# Mutating a nanobody against a DUF3846 domain-containing protein

The target is a DUF3846 domain-containing protein from Faecalibacillus.

Target sequence: MKILIKHPETKPEELEILKLDLQNLSALLECWDIEVIKRPPFDELDIIILADGDGKLRDKQYNFEMWHGGIDKTVLVGTVLFVGINKQDQWIGLSNEQINFVKESFK

Starting nanobody, numbered sequentially along the chain: QVQLQESGGGLVQPGGSLRLSCAASGSIAGYNNVGWYRQAPGKQREPVAISIDGRYALYAEPVKGRFTISRDNAQNKVYLQMNSLKPEDTAVYYCWLRNRALAEESWGQGTQVTVSS

The two are predicted to dock like this:
């Protein structure tokens, strides 16, 4: 299945992964405490963001921020993943349309 | 921070089942993630199952489809249902809670699971 990985100071990159299991995701995110961010604009397209839940405590590098309106924002640090989600809350690969949306968001 | 105590471990034959329980000394409703880790003799502690935000579950590949994590916030308990047990599942199993807002985590004392003839 295809997902997107985004490191600080880089654009999102396509990554082919066999399985969205605990070992693979923990290795990519460099953490065991995985955080799920399900917020606009990405959640409106069934895209979630996975991040290190302790990234700020570990002083990981600033990656990007998302604005949700007014002063409401989410700041992400360290490496993050973009993955798809279905109506059963299962994590799945990204469609080409979802990939294009994420890449367009970081032009 | 709450105190955790595991129970339900023991000796079981290959192909058997066990249900681990983790009792918390206080409310677990504020804990973002709950999980189970295991440590086999001579190995490092490794994650087995994590429940994220009470909504998502992730499993280590060797246990996927055989183990199920669940939580009961009303009883302040976390469970691990272990089916189709294999000798490779032999380890001490620890429950774990994480509250990211308070930068707190809690570990249980561990319960021994032995899968052998």
């Amino acid at each position: 299945m295809k997902i997107l990985i985004k490191h600080p100071e880089t654009k999102p990159e396509e990554l082919e992964i066999l399985k969205l299991d605990l070992q693979n995701l923990s290795a990519l995110l460099e953490c065991w405490d995985i955080e799920v961010i399900k917020r606009p604009p990405f959640d409106e397209l069934d895209i979630i963001i996975l991040a290190d839940g302790d990234g700020k405590l570990r002083d990981k590098q600033y990656n990007f921020e998302m604005w949700h309106g007014g002063i409401d924002k989410t700041v992400l640090v360290g490496t993050v993943l973009f993955v798809g989600i279905n109506k059963q809350d299962q994590w799945i690969g990204l469609s080409n349309e979802q990939i294009n949306f994420v890449k367009e968001s970081f032009k | 921070q709450v105190q955790l105590q595991e129970s339900g471990g023991g000796l079981v034959q290959p192909g058997g089942s066990l249900r681990l329980s983790c009792a918390a000394s206080g409310s677990i409703a504020g804990y973002n993630n709950v999980g189970w880790y295991r440590q086999a003799p001579g190995k490092q502690r490794e994650p087995v199952a994590i429940s994220i935000d009470g909504r998502y579950a992730l499993y280590a590949e060797p246990v996927k489809g055989r183990f199920t994590i669940s939580r009961d916030n009303a009883q302040n308990k976390v469970y691990l249902q272990m089916n189709s047990l294999k000798p490779e599942d032999t380890a001490v199993y620890y429950c774990w809670l994480r509250n990211r807002a308070l930068a707190e985590e809690s570990w249980g004392q561990g319960t021994q699971v032995t899968v052998s003839s």

The structures described here are computed models, and each effect on binding is likewise a calculation, based on how a structure prediction model scored the interface, not a laboratory measurement.

## Leucine 58 to glycine

The first mutation changed leucine 58, in the nanobody's CDR2, to glycine, and predicted affinity was much lower. In the starting design, Leu58 packed against the target's Leu22, Leu25 and Trp91, a greasy cluster. Glycine has no side chain to fill that space, and the model no longer placed the nanobody on the target with confidence. The likely reason is the loss of hydrophobic bulk, although with the pose itself in doubt, the damage can't be traced contact by contact. The starting design remained the best design so far.

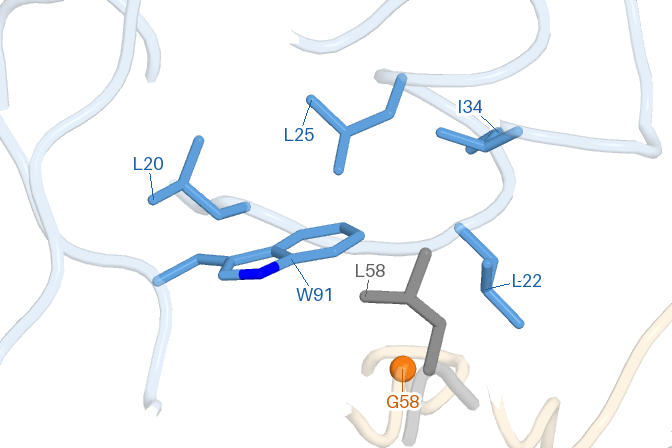
Leucine 58 to glycine, with the old side chain in gray, the new residue in orange and target residues including Leu22, Leu25 and Trp91 in blue. These views use one predicted model apiece and draw its polar contacts as dashes; some don't hold up in repeat predictions, and the text doesn't count them.

## Arginine 100 to lysine

Arginine 100, in CDR3, became lysine in the next mutant, which underperformed the starting design in silico. Arg100 had formed a salt bridge with the target's Asp33 and packed on Asp33, Glu35 and Gly53. Lys100 kept the positive charge but paired with Glu35 instead, giving up its contacts with Asp33 and Gly53. Elsewhere, the nanobody's Tyr37 gained packing on the target's Trp32, which evidently did not compensate. A plausible reading is that charge alone was not enough here, and that arginine's larger, flatter head group covered this surface better. The starting design was kept.

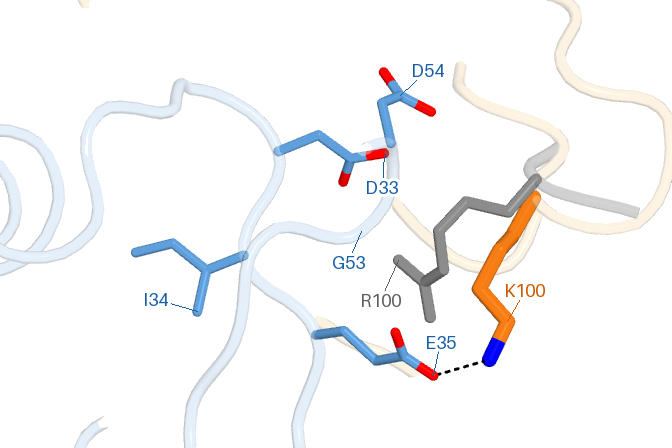
Arginine 100 to lysine, shown with the target's Asp33, Glu35, Gly53 and neighboring residues.

## Arginine 98 to lysine

Also in CDR3, arginine 98 was changed to lysine, and predicted affinity stayed about the same. Arg98 had made salt bridges with two target acids, Asp33 and Asp54, and had packed on Asp33. Lys98 held on to the salt bridge with Asp54 only. Because both residues are positively charged, the retained attraction to Asp54 may account for the small effect, with the Asp33 contact adding little at this position. With no gain to carry forward, the starting design stayed in place.

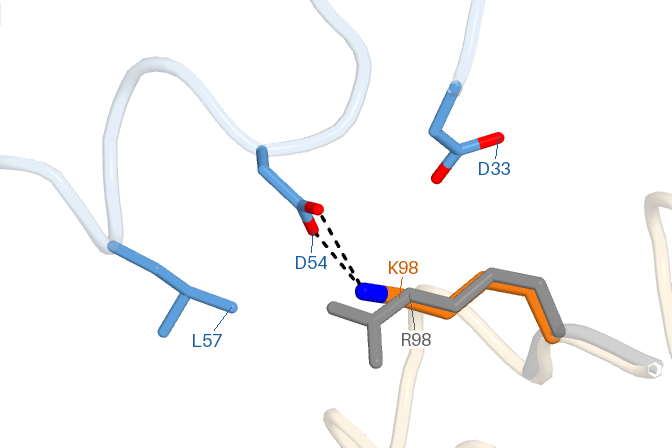
Arginine 98 to lysine, near the target's Asp33, Asp54 and Leu57.

## Arginine 100 to tryptophan

Returning to position 100, this mutant replaced the arginine with tryptophan, and the change was predicted to weaken binding. On paper, little was missing: Trp100 still packed on the target's Asp33, Glu35 and Gly53, and it formed a hydrogen bond with Asp33. Tyr37 of the nanobody again gained packing on Trp32. What disappeared was the salt bridge with Asp33. Losing a positive charge beside two target acids is the simplest explanation, though the contacts alone would not have foretold a clear drop. The starting design was still the one to beat.

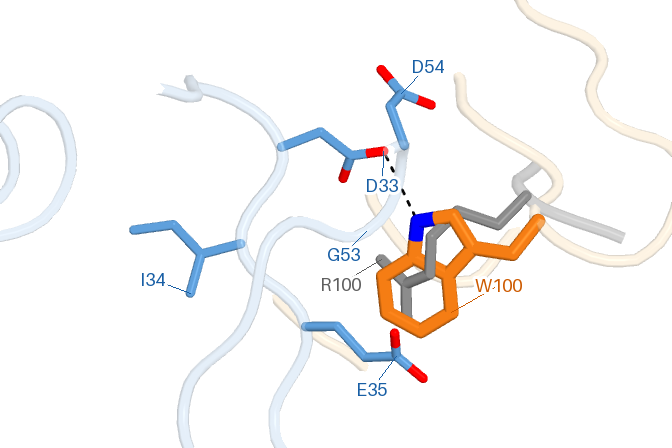
Arginine 100 to tryptophan, with the target's Asp33, Glu35 and Gly53 among the residues drawn.

## Arginine 55 to lysine

In CDR2, arginine 55 was swapped for lysine, with essentially no change in predicted affinity. Arg55 sat between opposing influences: a salt bridge with the target's Asp89, along with packing on it, and an unfavorable like charge nearby in the target's Lys38. Lys55 preserved the salt bridge and the awkward proximity to Lys38, losing only the packing. The two side chains carry the same charge, which probably explains why they scored alike. The mutation was not carried forward.

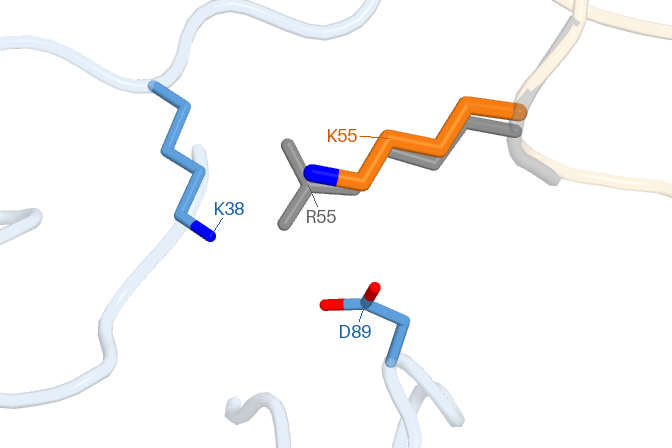
Arginine 55 to lysine, between the target's Lys38 and Asp89.

## Aspartate 53 to isoleucine

The mutant with aspartate 53 changed to isoleucine, again in CDR2, had far lower predicted affinity. Yet Asp53 had made only slight contact with the target, grazing Val36. With isoleucine there, the model lost confidence in how the two proteins fit together at all. The contact list does not explain so large an effect. One cautious inference is that a polar, charged residue suits this spot in the loop better than a greasy one, whatever the residue does at the interface itself. The starting design carried on unchanged.

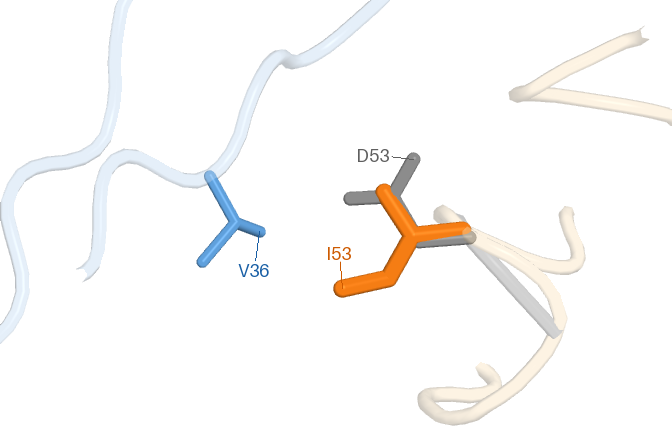
Aspartate 53 to isoleucine, beside the target's Val36.

## Arginine 100 to tyrosine

Tyrosine was the next replacement for arginine 100, and predicted affinity fell. Tyr100 still packed on the target's Glu35 and Gly53, and its side chain formed a hydrogen bond to the backbone of Ile34. It no longer touched Asp33, however, so both the salt bridge and the packing there were gone. As with tryptophan, the loss of positive charge next to acidic residues is a reasonable explanation. The starting design held its position.

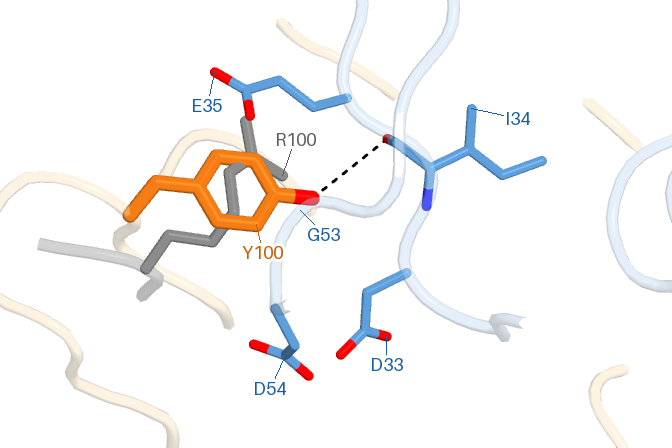
Arginine 100 to tyrosine, with the target's Asp33, Ile34, Glu35 and Gly53 among the residues drawn.

## Arginine 100 to proline

This mutant put proline at position 100, and it too fell short of the starting design in silico. Proline is small and uncharged, and at this position it made no lasting contact with the target. Everything Arg100 had contributed, from the salt bridge with Asp33 to the packing on Asp33, Glu35 and Gly53, was therefore absent. The lost reach and charge are probably enough to explain the decline. The starting design was retained.

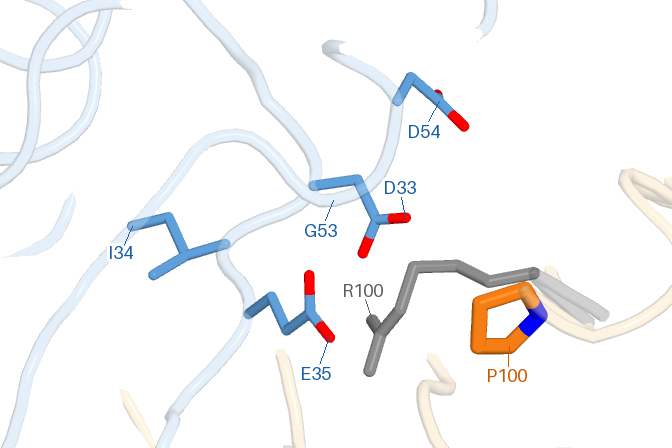
Arginine 100 to proline, shown with the target's Asp33, Glu35, Gly53 and nearby residues.

## Asparagine 33 to methionine

In CDR1, asparagine 33 was mutated to methionine, which was predicted to weaken binding. Asn33 had formed a hydrogen bond with the target's Asp33 and another, through its side chain, to the backbone of Ile34. Met33 could only pack on Asp33. Two neighbors in the nanobody also lost ground: Ile52 no longer packed on Val36, nor Trp96 on Asp33. Methionine's side chain cannot replace asparagine's hydrogen bonds, which likely accounts for at least part of the drop. The mutation was dropped.

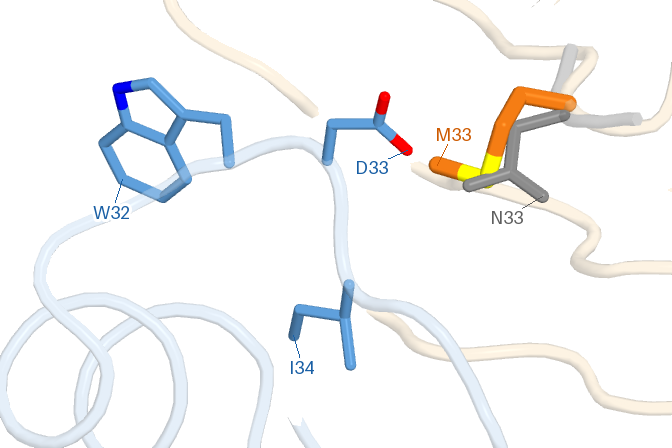
Asparagine 33 to methionine, near the target's Trp32, Asp33 and Ile34.

## Tyrosine 56 to isoleucine

Changing tyrosine 56 of CDR2 to isoleucine caused a large fall in predicted affinity. Tyr56 had been among the broadest contacts in the starting design, packing on the target's Val36, Ile85, Asp89 and Trp91. With isoleucine, the model gave no dependable arrangement of the complex. Isoleucine is hydrophobic but smaller, and it lacks an aromatic ring, so it probably could not span the same surface. The starting design remained the reference.

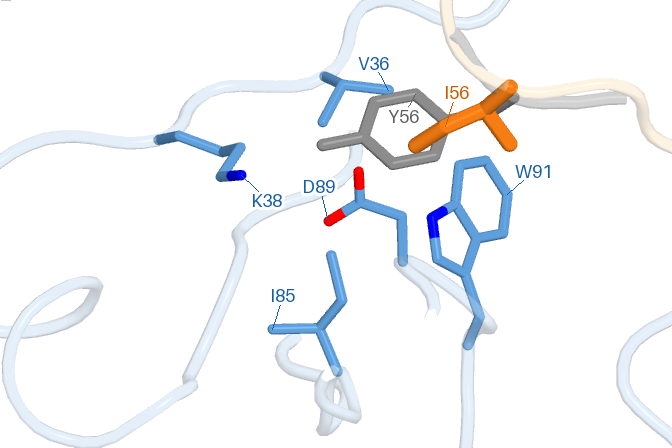
Tyrosine 56 to isoleucine, with the target's Val36, Ile85, Asp89 and Trp91 among the residues drawn.

## Isoleucine 50 to leucine

Isoleucine 50, at the start of CDR2, was changed to leucine, and this mutant outperformed the starting design in silico. Ile50 had packed on the target's Leu22. Leu50 kept that contact and added packing on Ile34. The two side chains are equally greasy and contain the same atoms, so the difference probably lies in shape, with leucine's branching letting it touch both target residues. The leucine was carried forward, and the mutant became the best design so far.

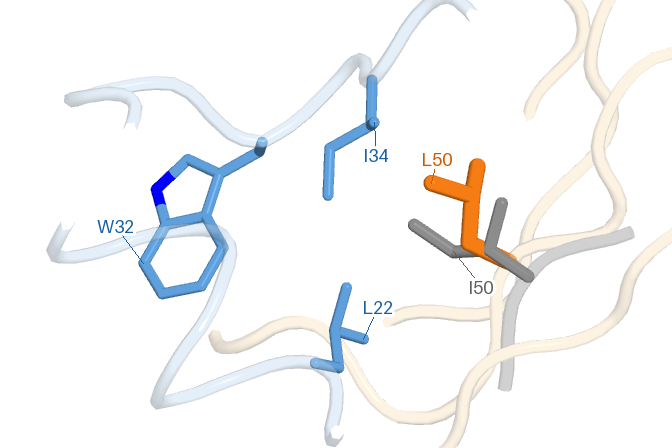
Isoleucine 50 to leucine, close to the target's Leu22, Trp32 and Ile34.

## Leucine 58 to glutamate

On the new background, leucine 58 was changed to glutamate, and predicted affinity dropped sharply. Glu58 still packed on the target's Leu22 and Trp91, but not on Leu25. The nanobody's Lys64 gained a hydrogen bond to the backbone of the target's Leu20, to no apparent benefit. The likely problem is a negative charge placed among hydrophobic side chains. Together with the glycine result, this suggests the position needs both bulk and greasiness. The design with Leu50 stayed the best so far.

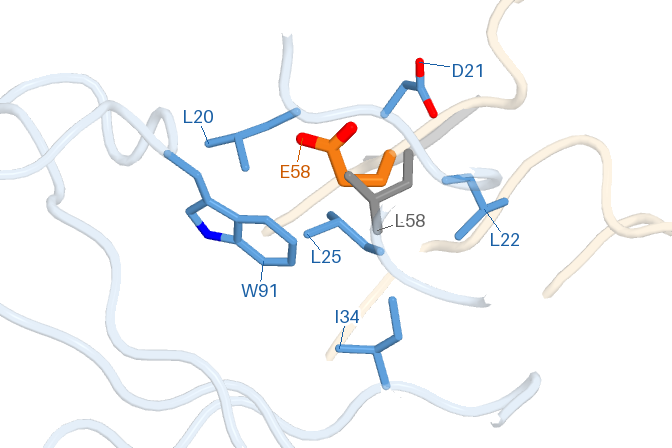
Leucine 58 to glutamate, amid target residues including Leu22, Leu25 and Trp91.

## Alanine 29 to serine

Alanine 29, in CDR1, became serine, and the prediction was effectively unchanged. Neither residue made lasting contact with the target. A small side chain was exchanged for another small one away from the interface, so a neutral result is unsurprising. The best design so far kept its alanine.

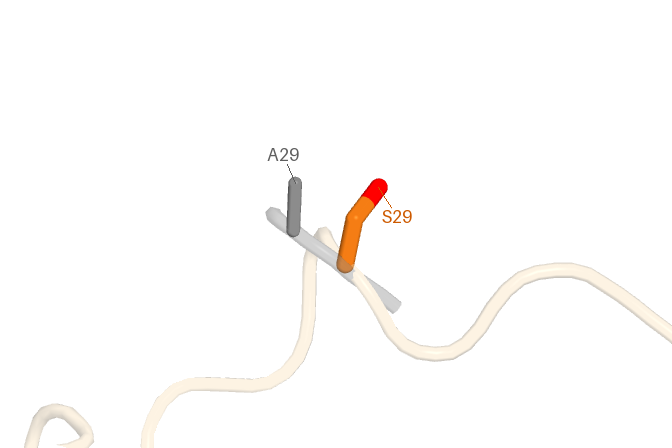
Alanine 29 to serine, a position with no target residue close enough to be drawn.

## Tryptophan 96 to arginine

Tryptophan 96, in CDR3, was replaced with arginine, and predicted affinity rose. Trp96 had packed on the target's Asp33, whereas Arg96 formed a salt bridge with Asp54. The surroundings shifted too. In the nanobody, Asn33 gained packing on Asp33, Arg45 gained packing on Trp32, and Tyr37 gained a backbone hydrogen bond to Trp32. Against that, Leu58 lost its packing on Leu25, Glu61 lost a backbone hydrogen bond to Gln23, and Arg98 lost its salt bridge with Asp33. A positive charge facing an acidic patch is the most economical explanation for the net gain. Arg96 joined Leu50 in the new best design so far.

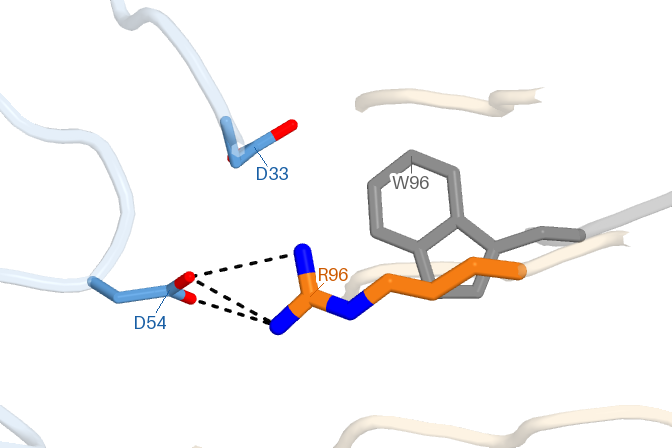
Tryptophan 96 to arginine, near the target's Asp33 and Asp54.

## Arginine 100 to histidine

Position 100 was then changed from arginine to histidine, and the mutant surpassed the best design so far in predicted affinity. In this background, Arg100 had been well connected, with salt bridges to the target's Asp33 and Glu35, side-chain hydrogen bonds to the backbones of Ile34 and Gly53, and packing on Glu35 and Gly53. His100 made fewer contacts: a hydrogen bond with Asp33 and packing on Glu35 and Gly53. Elsewhere, the nanobody's Pro47 gained packing on Trp32 and Arg98 gained packing on Leu57. Histidine's compact, polar ring may suit the site, but the contacts do not really explain the gain, especially as tryptophan made a similar set and scored poorly in the earlier background. Histidine was carried forward.

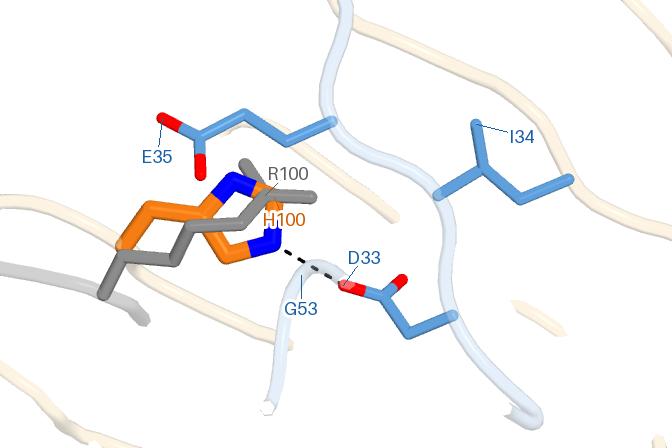
Arginine 100 to histidine, with the target's Asp33, Ile34, Glu35 and Gly53.

## Isoleucine 52 to threonine

Finally, isoleucine 52 in CDR2 was changed to threonine, and predicted affinity was lower. Ile52 had packed on the target's Ile34 and Val36. Thr52 kept the packing on Val36, added some on Trp91, and formed a side-chain hydrogen bond to the backbone of Ile34. Nearby, Asp53 gained packing on Val36 and a salt bridge with Lys38, and Tyr56 gained packing on Lys38, while Trp107 lost its packing on Trp32. Despite the added polar contacts, the mutant scored worse, perhaps because threonine is less hydrophobic than the residue it replaced. The previous best was kept.

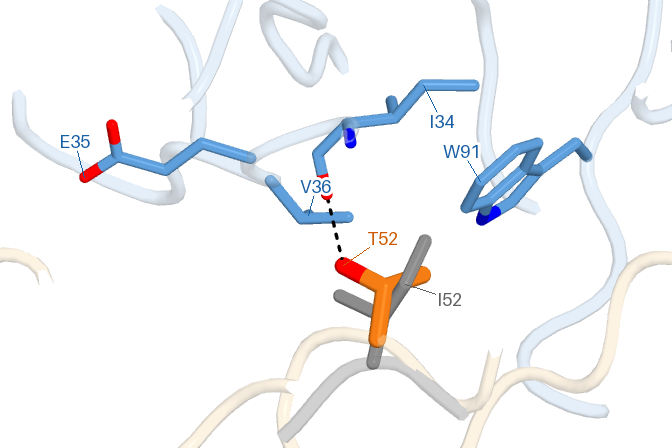
Isoleucine 52 to threonine, beside the target's Ile34, Glu35, Val36 and Trp91.

## The final design

The best design overall is therefore the one with Leu50, Arg96 and His100, and its predicted affinity is far higher than that of the starting nanobody.

Final sequence: QVQLQESGGGLVQPGGSLRLSCAASGSIAGYNNVGWYRQAPGKQREPVALSIDGRYALYAEPVKGRFTISRDNAQNKVYLQMNSLKPEDTAVYYCRLRNHALAEESWGQGTQVTVSS

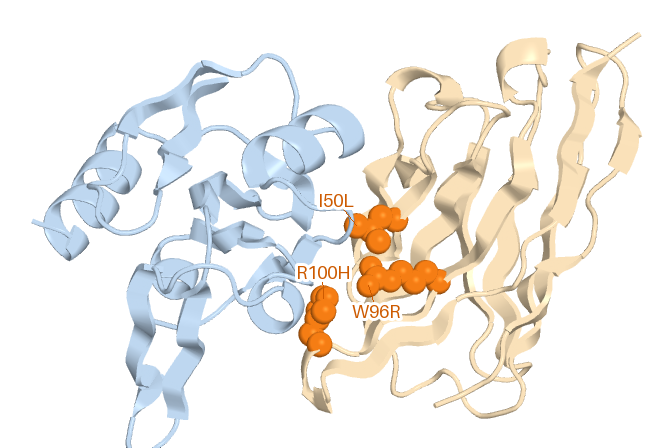
The whole final complex, with the target in pale blue, the nanobody in pale orange and the side chains that differ from the start as orange spheres.

## What this target wants from a binder

The predictions favor a binder with a greasy center and a polar, largely positive edge. The center is CDR2, facing the target's Leu22, Ile34, Val36 and Trp91. Position 58 needs a bulky hydrophobic side chain, since both glycine and glutamate were predicted to be very costly. Position 56 favors tyrosine over isoleucine, position 52 favors isoleucine over threonine, and position 50 favors leucine over isoleucine.

The edge is CDR3, near the target's Asp33, Glu35 and Asp54. Arginine is favored over tryptophan at position 96, while at 98 lysine did about as well as arginine, so positive charge seems to matter more there than the exact side chain. Position 100 is less simple. Lysine, tryptophan, tyrosine and proline all fell below arginine in the starting background, and histidine rose above it only after positions 50 and 96 had changed. Whether histidine would have helped earlier was not tested.

In CDR1, asparagine 33 is worth keeping for its hydrogen bonds. The predictions advise against charge or missing bulk at position 58, and against a greasy residue at position 53, even though Asp53 hardly touched the target in the starting model.